User: The target is a winged helix-turn-helix transcriptional regulator from Deferribacterales: MNIYDIYAEKLKVLGHPIRLQLVHGLSKKECNVTKISEMMSIPQAIISRHLSLLKNAGIVEGERDKNVICYKVIDEKIRKIVDILMEEEE

The starting binder is an antibody Fv: VH: QVQLVQSGAEVKKPGASVKVSCKAFGYTFTSSIIHWVRQAPGQGLEWVGWINADKGKTNYAQKFQGRVTMTRDTSISTAYMELSRLRSDDTAVYYCARSHLGTWYLDIWGQGTMVTVSS VL: DIQMTQSPSSVSASVGDRVTIACRASESIDNFLNWYQQRPGKAPQLLIYAASNLQSGVPSRFSGSGSGTDFTLTINSLQPEDFATYYCQQYENLPATFGGGTKLEIK

Co-folded model of the target and the binder:
Amino acid sequence: MNIYDIYAEKLKVLGHPIRLQLVHGLSKKECNVTKISEMMSIPQAIISRHLSLLKNAGIVEGERDKNVICYKVIDEKIRKIVDILMEEEE
Amino acid sequence: QVQLVQSGAEVKKPGASVKVSCKAFGYTFTSSIIHWVRQAPGQGLEWVGWINADKGKTNYAQKFQGRVTMTRDTSISTAYMELSRLRSDDTAVYYCARSHLGTWYLDIWGQGTMVTVSS
Amino acid sequence: DIQMTQSPSSVSASVGDRVTIACRASESIDNFLNWYQQRPGKAPQLLIYAASNLQSGVPSRFSGSGSGTDFTLTINSLQPEDFATYYCQQYENLPATFGGGTKLEIK
Repeated sequence: MNIYDIYAEKLKVLGHPIRLQLVHGLSKKECNVTKISEMMSIPQAIISRHLSLLKNAGIVEGERDKNVICYKVIDEKIRKIVDILMEEEE
Repeated sequence: QVQLVQSGAEVKKPGASVKVSCKAFGYTFTSSIIHWVRQAPGQGLEWVGWINADKGKTNYAQKFQGRVTMTRDTSISTAYMELSRLRSDDTAVYYCARSHLGTWYLDIWGQGTMVTVSS
Repeated sequence: DIQMTQSPSSVSASVGDRVTIACRASESIDNFLNWYQQRPGKAPQLLIYAASNLQSGVPSRFSGSGSGTDFTLTINSLQPEDFATYYCQQYENLPATFGGGTKLEIK
């Protein structure tokens, strides 16, 4: 598997409004799914499904702590891309 | 320009209500949470609550529960905070501030609205 | 509620000095802490998010560190425009609470 196949798949997975929002929030160190679900007003089950897609693509990783999974962005290049996309012009 | 512009200063009597507006410019209003933070003269900052600009869901600090109502009008990209049963210790500058959905950093602040409560 | 204690309440320093401001949480807040700057007569501005991450457009002379209960904001080579009040804010639990502020005065 070459690097073009890897990042084409990651960009494809990133190309969804909910997943883009999740990666942006997680890159800013918010990892609590319950807080994210509340603030976005999106059911936790839906959030969890999108996090699984991001995890399977190697964009995020979860650590289970009892009943809570804390997620973080593990692909540094994807994090930088999202940062660029979310930059606002003055 | 990304900015939040608030309504002008208000002078109120104890027992009245005040409604402060916060209009968003230069970004997609519904992609954000609008927080309200107040600052009494010479004092520090106090979080009042937030509203999800897209869904309208709110969360208020317990201290203000029952006296504060936050709303928004997405057609004019404007958030509102109404505080009722005003008392002299509600005298403060009231700020609106933005975070992105799912984040807690307040990266754009309005200029503030002075609300003075005096008999 | 999580209480945030800032120290010192005020500090006087000269241009070029290194200044360190402390913030202590009454219980662990991991790294869920922001720093804001408020210049006289102005709205607060975000400096640091998640304890140590510099907000876009903030000069590199600002830095944040800490986790758990003890946090610091450091300003290297103080500039005249840094004359302001600095607030920490926790967001681990609601209500999100601010420290009492540290007023930085330029000698």

Where do they meet?

Advisor: At a patch of target helices and loops. Numbering is sequential along each chain, with HC for heavy and LC for light. HC I33, W50 and W104 gather around target M39, HC Y105 and LC Y49 lie against target K28, and LC A50 and N53 meet target K29. Salt bridges join HC R98 to target E88 and LC E92 to target K35. All structures and outcomes here are computed, with no experimental confirmation.

User: Each step is compared with the working design, the best so far. Does HC Y27→K give better affinity than the start has?

Advisor: No, predicted affinity is poorer, so tyrosine stays. This CDR-H1 residue only grazes target E88. Lysine might seem a natural partner for a glutamate, but the variant has no reliable binding pose, and so faint an original contact does not explain the loss.

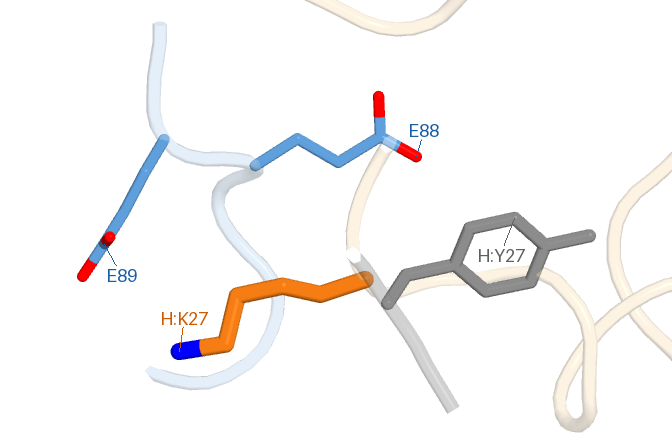
HC Y27→K near target E88 and E89, with the old side chain gray, the new one orange and target residues blue. The close-ups each come from a single predicted structure, whose polar contacts are dashed; a bond that most other predictions lack is treated as absent in the text.

User: True or false: HC R98→K makes this a weaker binder.

Advisor: True, it is predicted to be weaker, and the edit is dropped. The framework arginine forms a salt bridge with E88 in a target loop. Lysine keeps the charge, yet the complex becomes uncertain. Arginine's longer reach and broad hydrogen-bonding tip may matter as well.

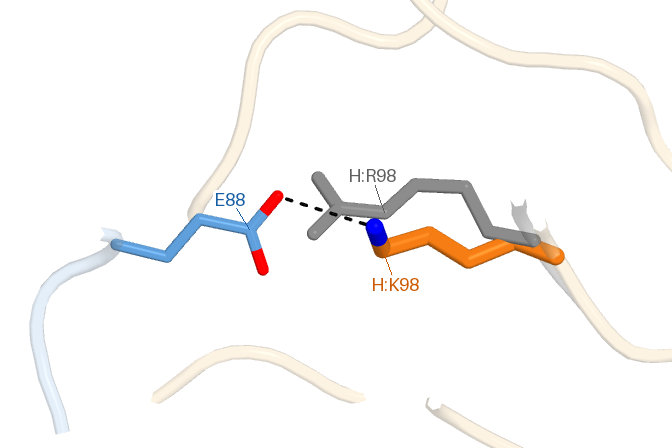
HC R98→K beside target E88.

User: Does LC Y91→N improve binding?

Advisor: No, modelled binding gets worse, so the working design is unchanged. This CDR-L3 tyrosine brushes target E30 and K35, and with asparagine the binder cannot be placed confidently. The ring may support neighbouring binder loops, though its target contacts give no clear answer.

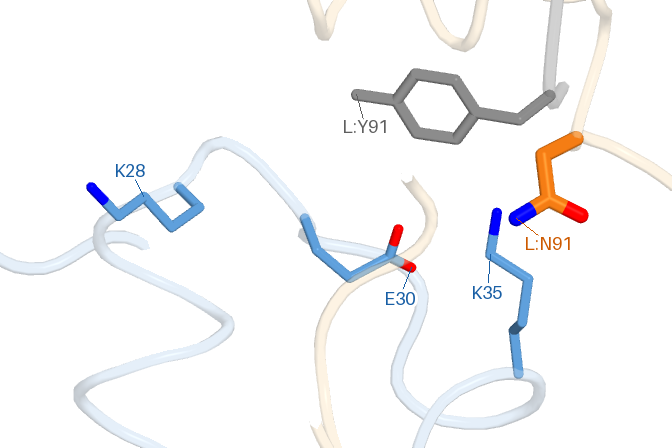
LC Y91→N with target K28, E30 and K35.

User: Could LC N31→I cost the binder some of its grip?

Advisor: No, the predicted grip tightens, and LC I31 enters the working design. Both side chains at this CDR-L1 position only skim target K29, so the contacts leave the gain unexplained. Possibly a nonpolar group sits better beside the hydrocarbon stem of that lysine.

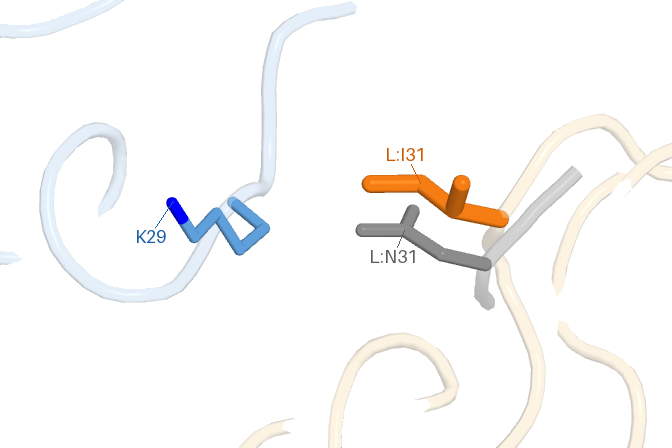
LC N31→I beside target K29.

User: Does HC W50→V give better affinity than the working design has?

Advisor: No, computed affinity is far poorer, and tryptophan stays. From CDR-H2, its broad ring rests against E38 and M39 on a target helix. The valine variant yields no dependable pose, probably because such a short side chain cannot cover that surface.

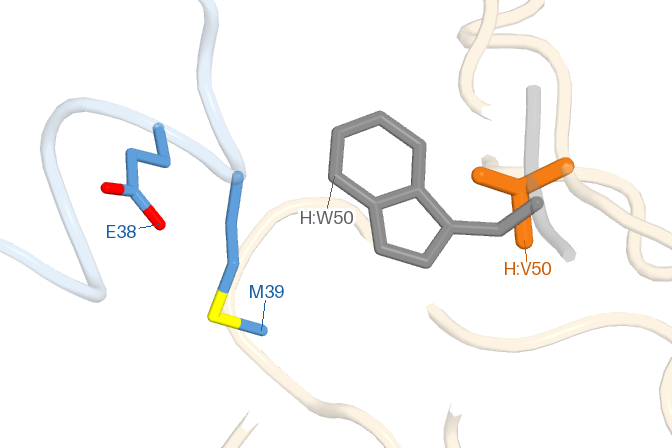
HC W50→V with target E38 and M39.

User: True or false: HC W50→L weakens binding.

Advisor: True in the prediction, so leucine is set aside too. It keeps no consistent contact with the target, giving up the packing against E38 and M39, although LC F32 now leans on target K35. Together, these two steps suggest that hydrophobicity alone cannot replace a large, flat ring here.

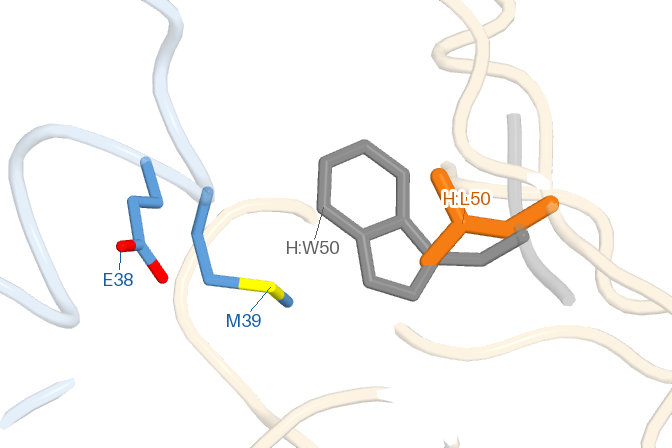
HC W50→L with target E38 and M39.

User: Does HC I33→F improve binding?

Advisor: No, it makes predicted binding much worse and is not kept. Isoleucine in CDR-H1 sits against target M39, whereas phenylalanine leaves the binding arrangement in doubt. A rigid ring may crowd a spot already shared with HC W50 and W104.

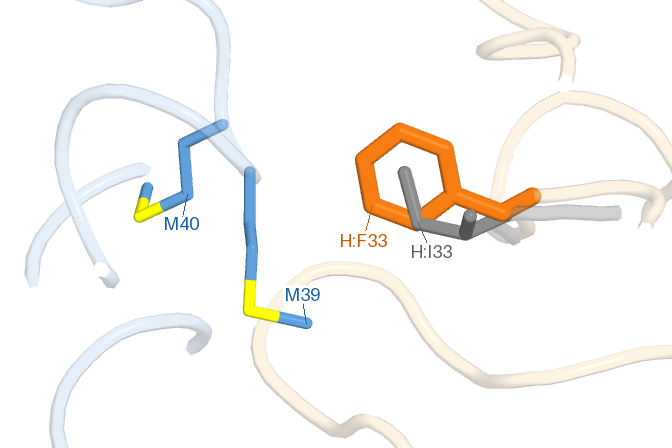
HC I33→F near target M39 and M40.

User: Could HC Y105→G cost some grip?

Advisor: Yes, the modelled grip loosens sharply, so the edit is discarded. The CDR-H3 tyrosine lies along target K28, and no trustworthy pose emerges with glycine. Removing the side chain takes away packing surface and may also make the loop too flexible.

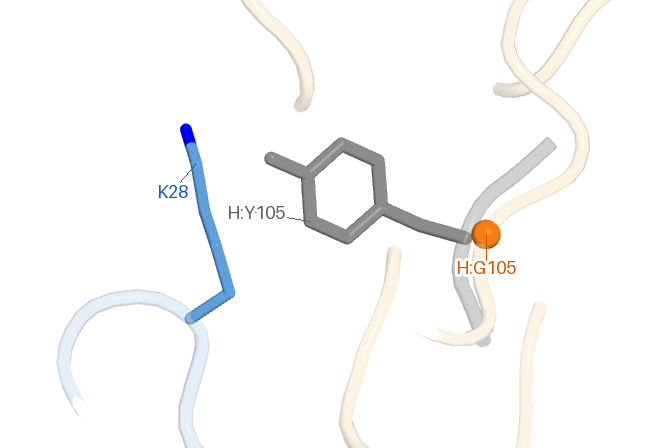
HC Y105→G beside target K28.

User: Does HC Y105→Q give better affinity than the working design has?

Advisor: Yes, far better predicted affinity, and it is carried forward alongside LC I31. Glutamine preserves the packing against target K28, while HC K57 gains a contact with target S41. The position therefore seems to need a side chain that reaches the lysine, and a slimmer, flexible, polar one may let the binder settle better than a ring does.

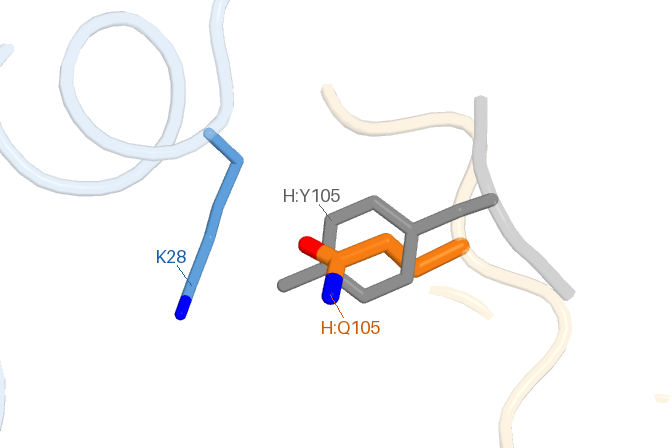
HC Y105→Q beside target K28.

User: True or false: HC N59→D makes the binder weaker.

Advisor: False; computed binding barely shifts, and asparagine stays. This CDR-H2 residue hydrogen-bonds to target E38 in the starting design but only grazes it in the working design. Aspartate has no lasting target contact, while HC W104 picks up packing against target E30. There appears to be little to lose here.

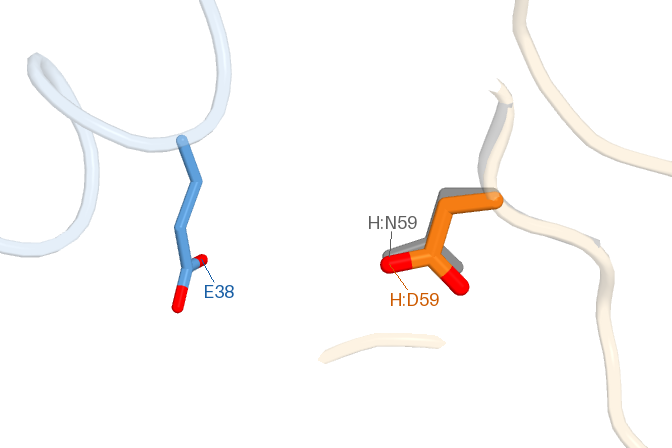
HC N59→D near target E38.

User: Does LC F32→W improve binding?

Advisor: No, binding is predicted to be far worse, so phenylalanine remains in CDR-L1. It lightly touches target K29 and C31, whereas tryptophan presses against K29 and E30. Target K29 also gains LC Y91 as a packing partner and loses LC A50. The bigger ring may disturb the fit around this target loop, despite making closer contact itself.

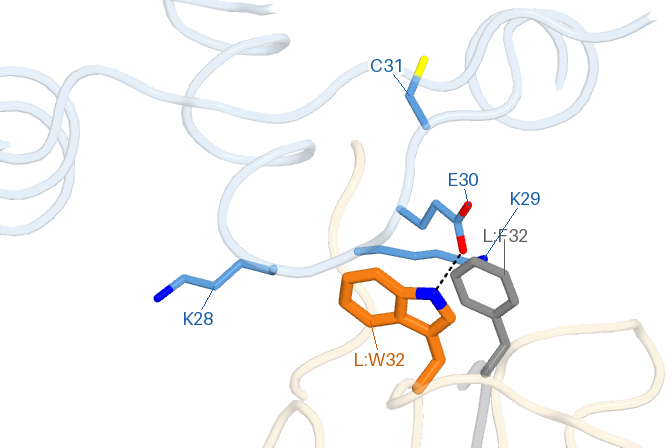
LC F32→W with target K28, K29, E30 and C31.

User: Could LC I31→E loosen the binder's hold?

Advisor: Yes, the expected hold is much looser, and isoleucine is retained. Its glancing contact with target K29 disappears, and glutamate forms no salt bridge in return, although LC Y91 now meets target E30. Isoleucine thus fares better than both asparagine and glutamate, suggesting a nonpolar preference even beside a positive charge.

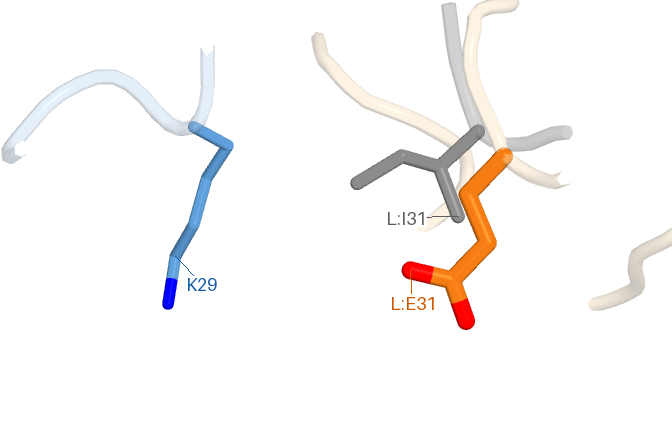
LC I31→E near target K29.

User: Does LC Y49→F bring better affinity?

Advisor: No, predicted affinity is about equal, so tyrosine stays. Either ring at this framework position rests against target K28. The edit removes only the hydroxyl, which suggests that the ring supplies the useful contact.

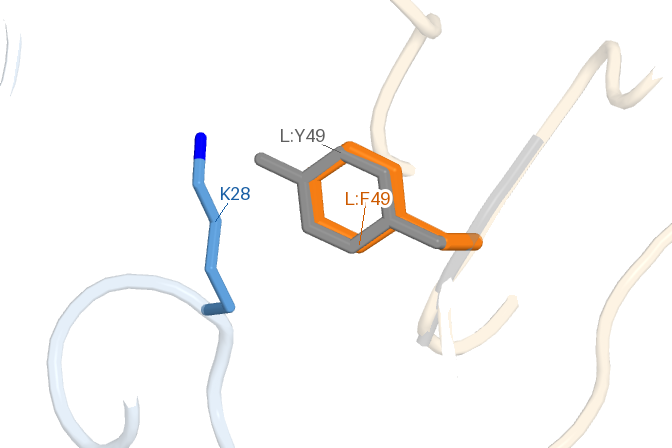
LC Y49→F beside target K28.

User: True or false: HC I33→M makes this a weaker binder.

Advisor: False, it is modelled as a stronger one, and HC M33 joins the working design. Like isoleucine, it nestles against target M39, although HC T103 loses its packing on target K28. An unbranched, flexible side chain may adapt to this space better than branched isoleucine or bulky phenylalanine.

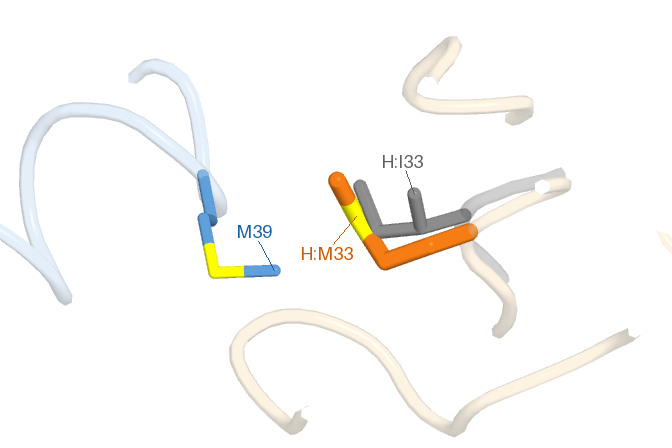
HC I33→M beside target M39.

User: Does LC S52→D improve binding?

Advisor: No, it is roughly neutral in the prediction, and serine is kept. Neither residue at this CDR-L2 position stays in touch with the target, so the added charge presumably has no partner within reach.

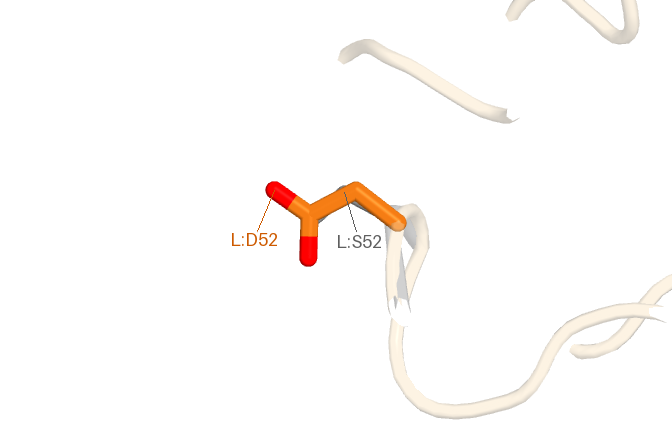
LC S52→D, with no target residue close enough to be drawn.

User: Could HC R98→T cost some grip?

Advisor: Yes, the computed grip loosens greatly, so arginine stays. The salt bridge to target E88 vanishes, and short, uncharged threonine makes no stable target contact. Since lysine also falls short, this position seems to depend on both the charge and the shape of arginine.

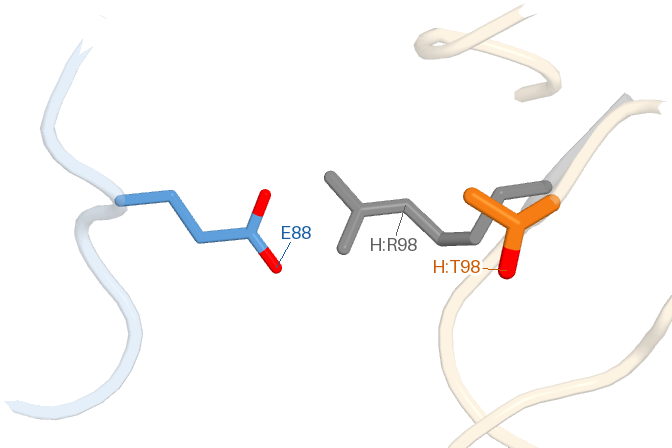
HC R98→T near target E88.

User: Does HC N59→H give better affinity than the working design has?

Advisor: No, predicted affinity is about the same, and the edit is not adopted. Histidine turns a faint touch on target E38 into a hydrogen bond. That bond may only repay the cost of shedding water, which fits the equally neutral result when aspartate loses the contact.

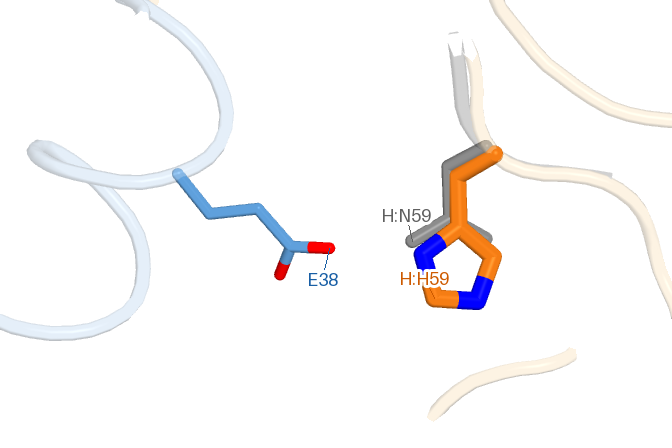
HC N59→H beside target E38.

User: Which design is best overall?

Advisor: The one carrying LC N31→I, HC Y105→Q and HC I33→M, which is predicted to bind far better than the start: VH: QVQLVQSGAEVKKPGASVKVSCKAFGYTFTSSMIHWVRQAPGQGLEWVGWINADKGKTNYAQKFQGRVTMTRDTSISTAYMELSRLRSDDTAVYYCARSHLGTWQLDIWGQGTMVTVSS VL: DIQMTQSPSSVSASVGDRVTIACRASESIDIFLNWYQQRPGKAPQLLIYAASNLQSGVPSRFSGSGSGTDFTLTINSLQPEDFATYYCQQYENLPATFGGGTKLEIK

Its interface is modelled with confidence. HC Q105 lies against target K28 and hydrogen-bonds to its backbone, HC N52 bonds to the backbone of target M39 and M40, and HC W104 makes a backbone hydrogen bond with target E30. One possible liability is LC D30, which sits near the likewise negative target D65.

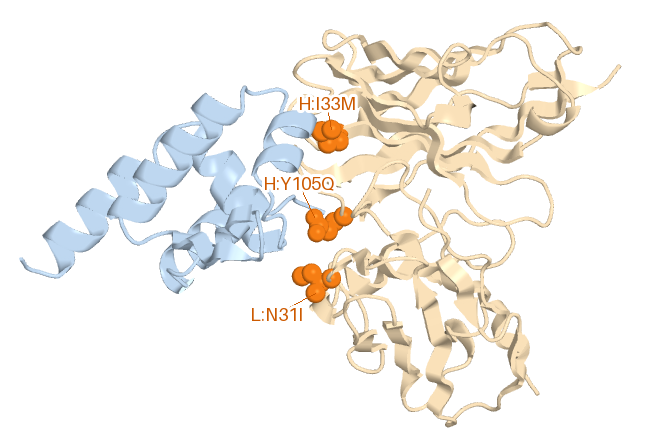
The whole final complex, with the target pale blue, the binder pale orange and the side chains that differ from the start as orange spheres.

User: What does this target want from a binder?

Advisor: The predictions favor a fitted hydrophobic cluster around target M39, with broad tryptophan at HC 50 and flexible methionine at HC 33. At target K28 they favor glutamine at HC 105 and accept either tyrosine or phenylalanine at LC 49. Target E88 is best served by arginine at HC 98, and the area around target K29 by isoleucine at LC 31 and phenylalanine at LC 32. HC N52, HC W104 and LC E92 also make interface contacts, but no step tests their importance.

They argue against shrinking HC 50, stripping HC 105 to glycine, replacing HC R98, or putting phenylalanine at HC 33 or tryptophan at LC 32. The tyrosines at HC 27 and LC 91 look worth keeping despite their light contacts, while the edits at HC 59 and LC 52 make little difference. Adding a charge merely because its opposite lies nearby, as at HC 27 or LC 31, lowers predicted binding, and the gains appear to come from side chains that better fit contacts already in place.